Substitutions in a nanobody modelled against holo-[acyl-carrier-protein] synthase

A phenylalanine on a glycine-rich loop marks one side of this site on the holo-[acyl-carrier-protein] synthase of Deltaproteobacteria bacterium ADurb.BinA179. Beside it, helices present hydrophobic side chains ringed by arginines and lysines. All structures here are computer models, and every effect on binding is a prediction from scoring them, not a measurement.

Target sequence: MIIGVGIDIVDAGRISALLNKHGERFQQRVFTREEILYCRRMRDPSLHFSARFAAKEAAAKALGTGFSKGIRFIDIEVSHTGGTPKILFHNRARRIADDLGVSTAHVSISHEHLMAVAIVILEKIP

Starting nanobody sequence: QVQLVESGGGLVQAEGSLRLSCLVSGDAFDYGTLGWYRQAPGKQREFVARIWFSGSAEYADSVRGRFTISKDNSKKTLYLQMGSLQPEDTAVYYCRLFVDGPYWGQGTQVTVSS

The predicted pose of the binder on its target:
Amino acid sequence: MIIGVGIDIVDAGRISALLNKHGERFQQRVFTREEILYCRRMRDPSLHFSARFAAKEAAAKALGTGFSKGIRFIDIEVSHTGGTPKILFHNRARRIADDLGVSTAHVSISHEHLMAVAIVILEKIP
Amino acid sequence: QVQLVESGGGLVQAEGSLRLSCLVSGDAFDYGTLGWYRQAPGKQREFVARIWFSGSAEYADSVRGRFTISKDNSKKTLYLQMGSLQPEDTAVYYCRLFVDGPYWGQGTQVTVSS
């Protein structure tokens, strides 16, 4: 049973501008250490940061809370362990997902030119 | 450090309009989630409107079609255009920025007379 769906689209040029203007402070407030390490290894880091930003907003929409009830950007992590993107909920986001009965969080990411799009689907399996 | 300063509240007649402003200091304006909340006397603070990074907006059902949230990135200012105001819209309105925690303004009073 699908209990939440969120979609978000992000202009990578805007993310690139934030990276240049605010540097480490932007990264540390929005992304986990593992996300920063992964993105910085990529050929085009700003595109990978953009994808994660979109996925975090999409996940917050899917939870139905936005970034409220104590959910921070870093409490929603995009992992690439195993070659496909996965959503990890931490701290308050994990507790809210558990309370909703989320058994699986699906994420799909696509980018073209200067745009990144992410969709998150939250599923409860009876 | 993040500071949020609301302005534009006041006394208005029913069916009137007001425009609230929130000036935000700090870099988190550029990437945080911005919104408006309100608290009427004796009630809990409730969600009014939110604007995402993309510029897309979400509204509480009670204000949909009457209120419009927007922002001006160059002025680091969040707006709430309130139309068709009714006495039940009377509340203290709070500006909110969220990224690594909630940041709130001091609030601005909106009073709608019948």

Numbering is sequential along each chain and follows no antibody scheme. In the starting model, nanobody Y31 in CDR1 and F53 in CDR2 share a hydrophobic patch around target L18 and the target's own F53. Nanobody W52 and F98 meet the loop phenylalanine, target F67. Each mutant is made from and compared with the running best, initially the starting nanobody, and all substitutions are in the nanobody.

D30→K/Y31→M/S54→N is computed to be strongly unfavorable. No reliable pose emerges, so only the original contacts can guide interpretation. D30 forms a salt bridge with target K21, which a lysine would be expected to repel. Y31 lies against target L18, H22, F26, R29, V30 and F53 and hydrogen bonds to R29, a combination methionine may not reproduce. S54 in CDR2 only grazes the target.

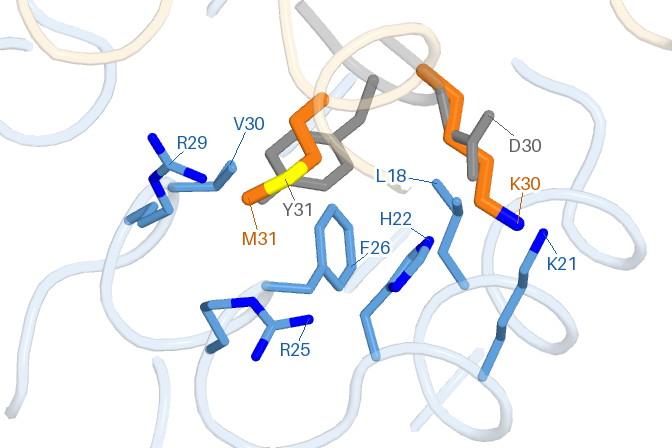
Y31→M and D30→K on the earlier pose near target L18, K21, F26 and R29, with old side chains gray, new ones orange and target residues blue. Each close-up shows one of several predicted models, with close polar atoms joined by dashes; the text counts only contacts that most of the models share.

Y31→R/R96→W is also computed to be strongly unfavorable, and its placement is uncertain. Arginine at 31 would bring a positive charge into a largely hydrophobic pocket bordered by target R29. Tryptophan replaces a CDR3 arginine that hydrogen bonds to the backbone of target F67. Either change could be responsible.

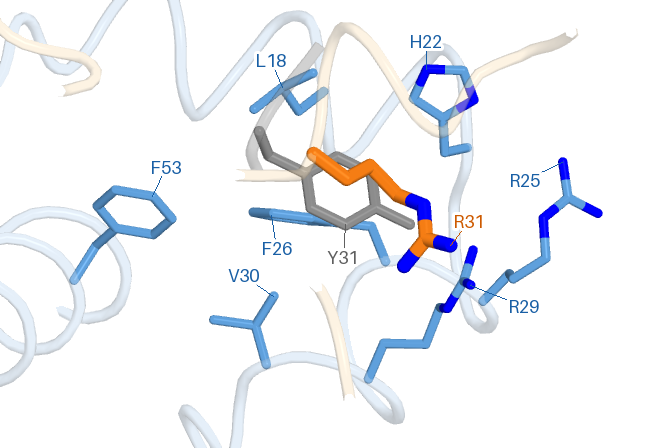
Y31→R laid onto the earlier pose, among target L18, H22, F26, R29 and F53.

For D27→G/R96→Y, the computed effect is roughly neutral, and the running best stands. Glycine gives up the CDR1 salt bridges to target R25 and R29. Y96 rests against target S68 instead of bonding to the F67 backbone, while nanobody R50 gains a hydrogen bond to the backbone of target T65. The lost interactions appear either dispensable or offset by the new ones.

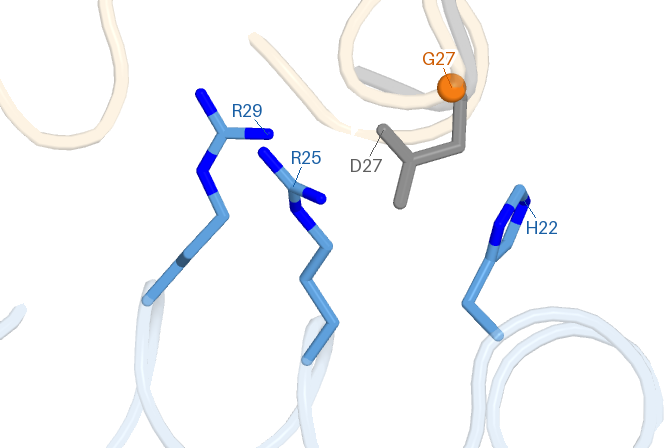
D27→G beside target H22, R25 and R29.

S56→N/V99→F is computed to be unfavorable. Position 56 in CDR2 only brushes target K61 with either side chain. In CDR3, F99 touches target R29, V30 and F73, but the backbone-to-backbone hydrogen bond that V99 makes with F73 is gone. Hydrogen bonds from nanobody R96 and Y103 also disappear, suggesting that the larger ring displaces the loop.

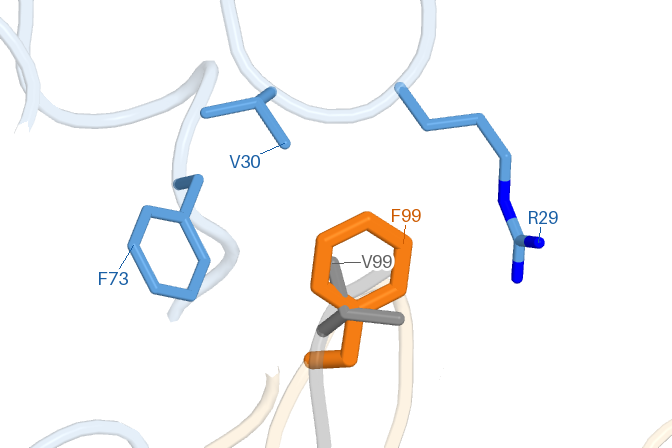
V99→F near target R29, V30 and F73.

With T33→M/Y103→F, the computed change is favorable, and both substitutions enter the running best. T33 in CDR1 scarcely reaches the target, whereas the longer methionine lies against target G66 and F67. F103 in CDR3 lacks the hydroxyl that bonded to target R29, and nanobody R96 loses its bond to the F67 backbone. Better coverage of the loop may outweigh these losses, although neither substitution is tested alone.

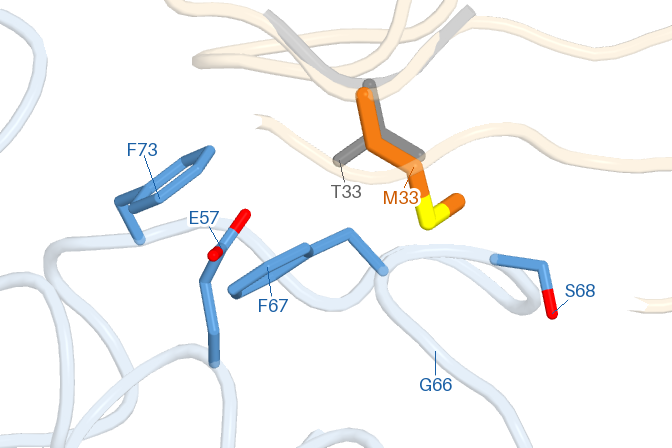
T33→M beside target G66, F67, S68 and F73.

W52→E/E58→D is computed to be strongly unfavorable. The W52 indole spans target E57, A60, K61, G66 and F67, whereas glutamate holds no consistent contact. Position 58, also in CDR2, has only a marginal contact with target K61 to lose. The likelier cause is thus the replacement of a broad ring by an acid, which target E57 may also repel.

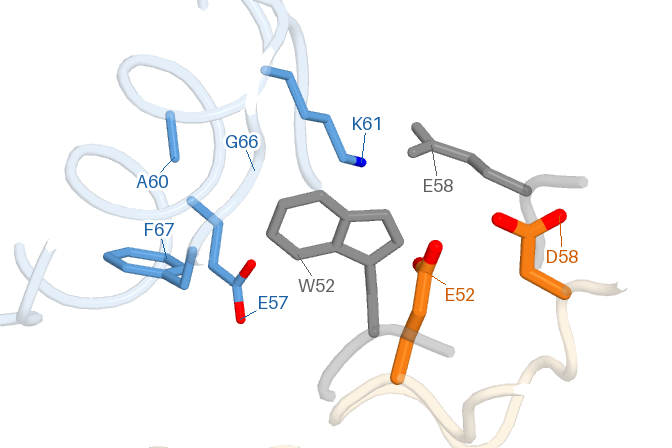
W52→E and E58→D near target E57, A60, K61, G66 and F67.

The combination M33→F/W52→E/S54→D/V99→Y is computed to be strongly unfavorable and yields no dependable complex. It again removes the indole, and it puts two acids on the part of CDR2 near target D8 and E57. Rigid rings also replace M33 against the target loop and V99 against target F73. These possible costs cannot be separated.

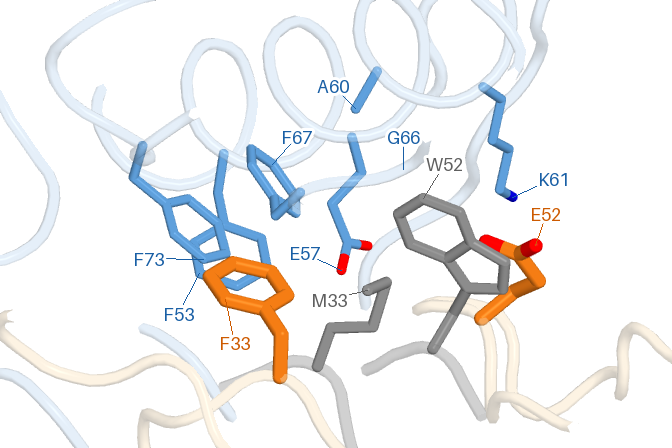
W52→E and M33→F laid onto the earlier pose, near target E57, K61, G66 and F67.

D30→A/Y31→H proves strongly unfavorable in the calculation, leaving the pose unresolved. Alanine cannot keep the salt bridge to target K21 or the hydrogen bond to H22. Histidine is aromatic but smaller and more polar than tyrosine, so it may fill the pocket formed by target L18, F26, V30 and F53 less well.

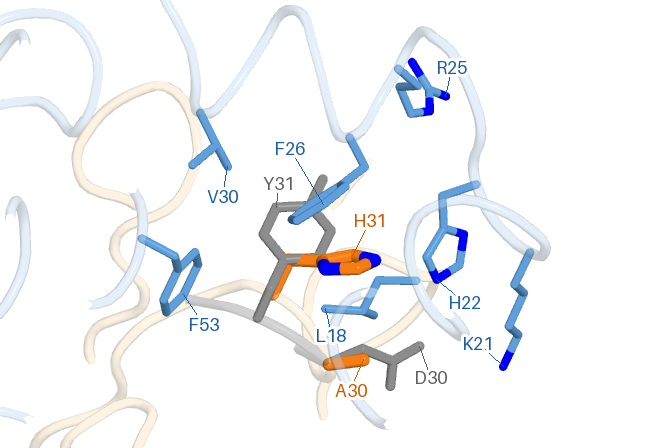
Y31→H and D30→A laid onto the earlier pose, near target L18, K21, H22 and F26.

D27→E/F53→M/S54→Y is computed to be strongly unfavorable. E27 keeps the salt bridge to target R25 but not that to R29. M53 still contacts target R14, I15 and F53, yet loses V10, L18 and the backbone hydrogen bond to E57. Y54 reaches new partners in target I9, D11 and M115. This added surface apparently fails to compensate for the poorer fit at 53, or itself pushes CDR2 out of place.

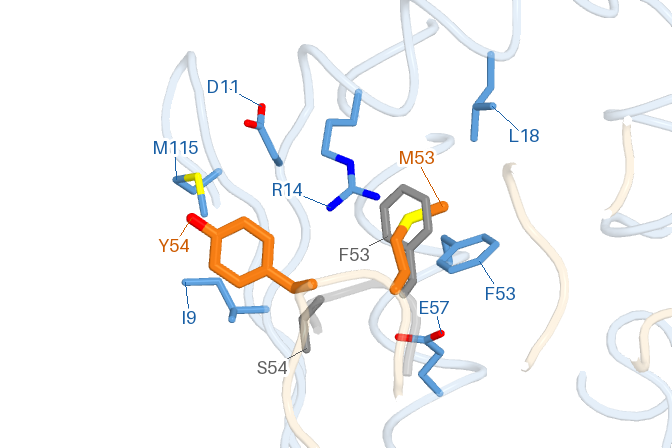
F53→M and S54→Y among target I9, D11, R14, L18, F53 and M115.

A28→V/D30→K/F53→V is likewise computed to be strongly unfavorable, with no trustworthy pose. A28 in CDR1 only skims target R29. Lysine at 30 would again face target K21, and valine at 53 is probably too short to fill the space that phenylalanine occupies among target V10, I15, L18 and F53.

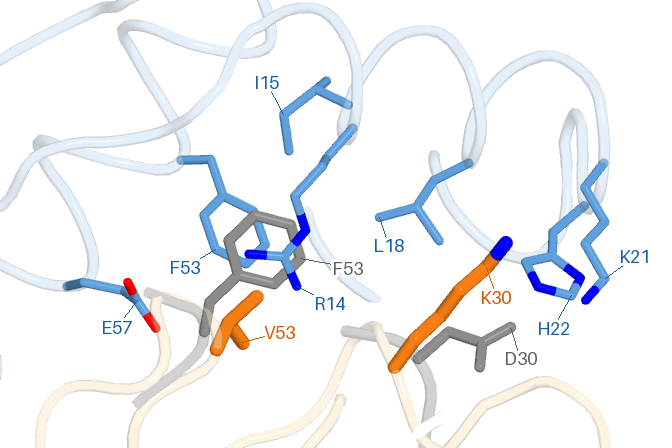
F53→V and D30→K laid onto the earlier pose, near target R14, I15, L18, K21 and F53.

D30→W/W52→Y/A57→T is computed to be favorable and becomes the running best. W30 exchanges the aspartate's polar bonds for packing against target L18 and H22, plausibly extending the hydrophobic contact. Y52 retains the tryptophan's partners except target A60, and T57 in CDR2 makes no stable contact. Nanobody S54 now hydrogen bonds to target D8 and E57, and nanobody K76 no longer lies near the like charge of target K21. The gain belongs to the set as a whole.

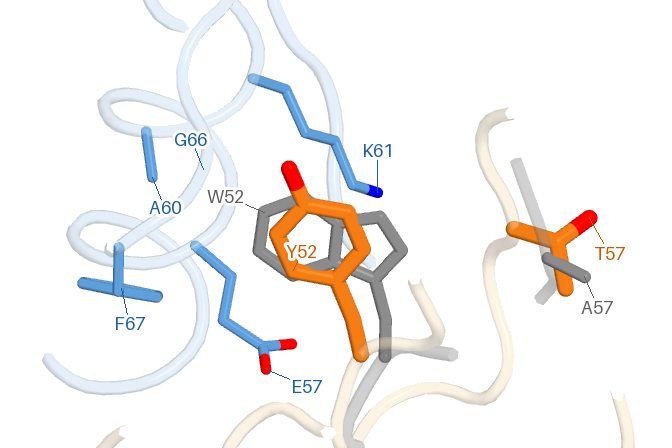
W52→Y and A57→T with target E57, A60, K61, G66 and F67.

For S54→T/G101→R, the computed result is strongly unfavorable, and no convincing pose is found. Threonine retains a hydroxyl, but its extra methyl may crowd the spot where serine bonds to target D8 and E57. G101 in CDR3 lightly touches target R72, so arginine adds bulk and charge near a basic residue. This mutant cannot distinguish the two explanations.

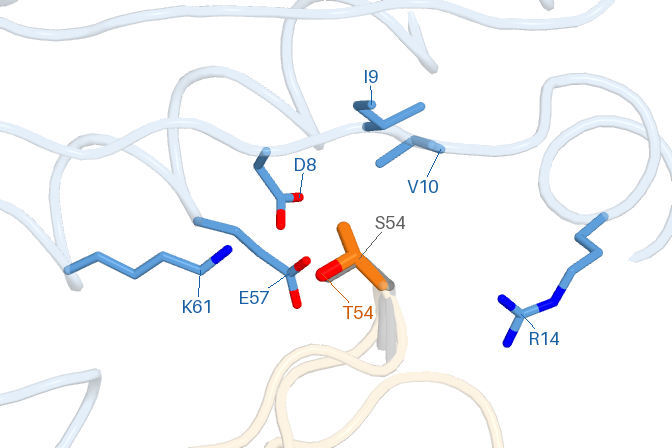
S54→T laid onto the earlier pose, near target D8, R14, E57 and K61.

W30→D/M33→I/Y52→W/F98→N is computed to be unfavorable. D30 regains its bonds to target K21 and H22 but gives up the tryptophan's packing. I33 touches target F67 and F73 rather than G66, and W52 contacts the same residues as tyrosine. N98 hydrogen bonds to the backbone of target F67 and I71. Meanwhile, nanobody Y31 loses target F53 and S54 loses D8, so the new polar bonds may come at the cost of a poorer fit elsewhere.

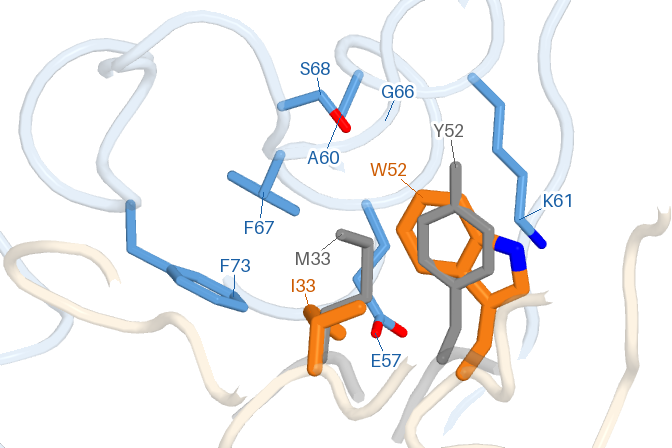
Y52→W and M33→I near target E57, K61, G66, F67 and F73.

F53→N/S56→R/F103→L is computed to be strongly unfavorable, without a credible bound arrangement. Asparagine would put a small polar amide into the hydrophobic pocket beside target I15 and L18. S56 hydrogen bonds to target K61 in the running best, and arginine there would pair like charges. F103 has little direct contact to lose.

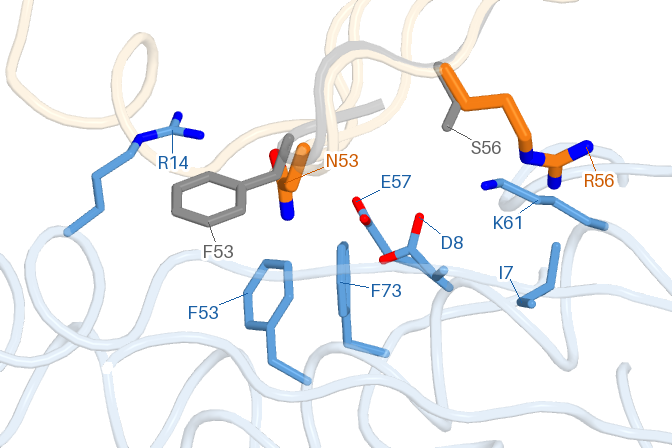
F53→N and S56→R laid onto the earlier pose, near target R14, F53, E57 and K61.

The computed effect of Y52→W/F98→D/G101→P is strongly unfavorable, and the pose is again uncertain. Tryptophan at 52 fits in earlier models, which directs suspicion to CDR3. Aspartate replaces a ring lying against target F67 and S68 with a charge, while proline restricts the backbone where glycine allows flexibility.

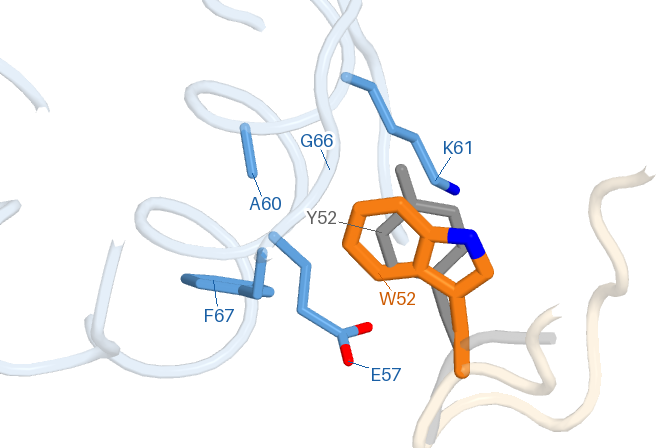
Y52→W with target E57, A60, K61, G66 and F67.

M33→E/Y52→W/F98→T/G101→R is computed to be favorable, and all four substitutions are carried forward. E33 lies against target F67 and hydrogen bonds to its backbone, while W52 recovers target A60. The smaller T98 still touches F67, and nanobody R96 regains its bond to that residue's backbone, although S54 loses its bond to target D8. Polar recognition of the loop may explain the gain. R101 has no persistent contact, and its tolerance here hints that S54→T was the costlier partner in their earlier pairing.

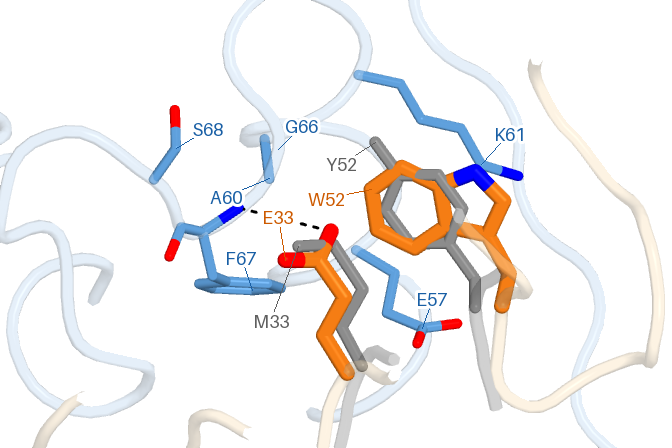
Y52→W and M33→E near target A60, K61, G66, F67 and S68.

Y31→R/T98→I is computed to be strongly unfavorable and gives no well-defined complex. Arginine again replaces the ring that sits among target L18, F26, V30 and F53 and hydrogen bonds to R29. Isoleucine is a milder change beside target F67, though its contribution is not isolated.

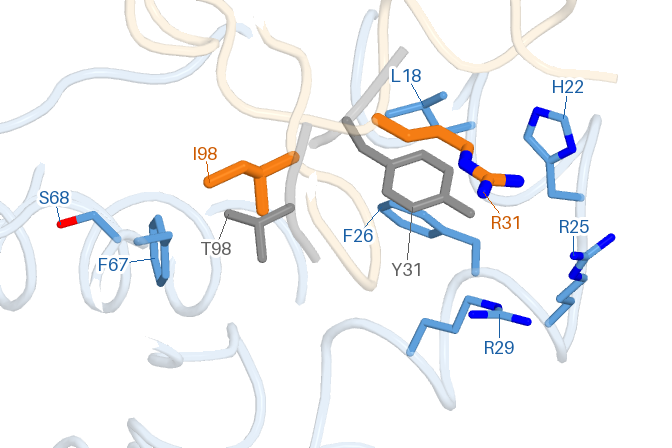
Y31→R and T98→I laid onto the earlier pose, near target L18, F26, R29 and F67.

The best design overall is the M33→E/Y52→W/F98→T/G101→R mutant, which differs from the start by D30→W/T33→E/A57→T/F98→T/G101→R/Y103→F. Together these are computed to be strongly favorable, and the interface is modelled with confidence.

Final nanobody sequence: QVQLVESGGGLVQAEGSLRLSCLVSGDAFWYGELGWYRQAPGKQREFVARIWFSGSTEYADSVRGRFTISKDNSKKTLYLQMGSLQPEDTAVYYCRLTVDRPFWGQGTQVTVSS

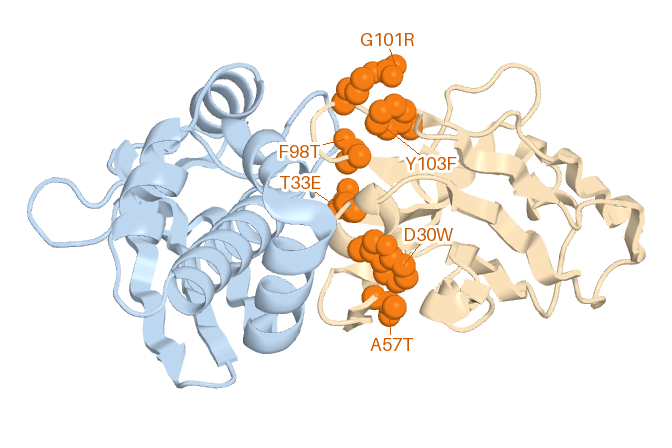
The whole final complex, with the target pale blue, the nanobody pale orange and side chains that differ from the start as orange spheres.

The predictions favor three aromatic anchors on the nanobody: tyrosine at 31 between target L18, F26 and R29, phenylalanine at 53 against target V10, I15, L18 and F53, and tryptophan or tyrosine at 52 across target K61, G66 and F67. Every mutant that replaces Y31 or F53, or puts glutamate at 52, is computed to be strongly unfavorable, though each also carries other substitutions.

Around these anchors, the best model places tryptophan at 30 against target L18 and H22, with E33 and R96 bonding to the backbone of target F67 and a compact T98 beside it. V99 pairs with the backbone of target F73, and D27 and D100 meet the basic rim at target R25 and R29, although D27 appears replaceable. The predictions argue against positive charge at nanobody positions 30 and 31, an acid at 52, aromatic bulk at 99 and, more tentatively, anything larger than serine at 54.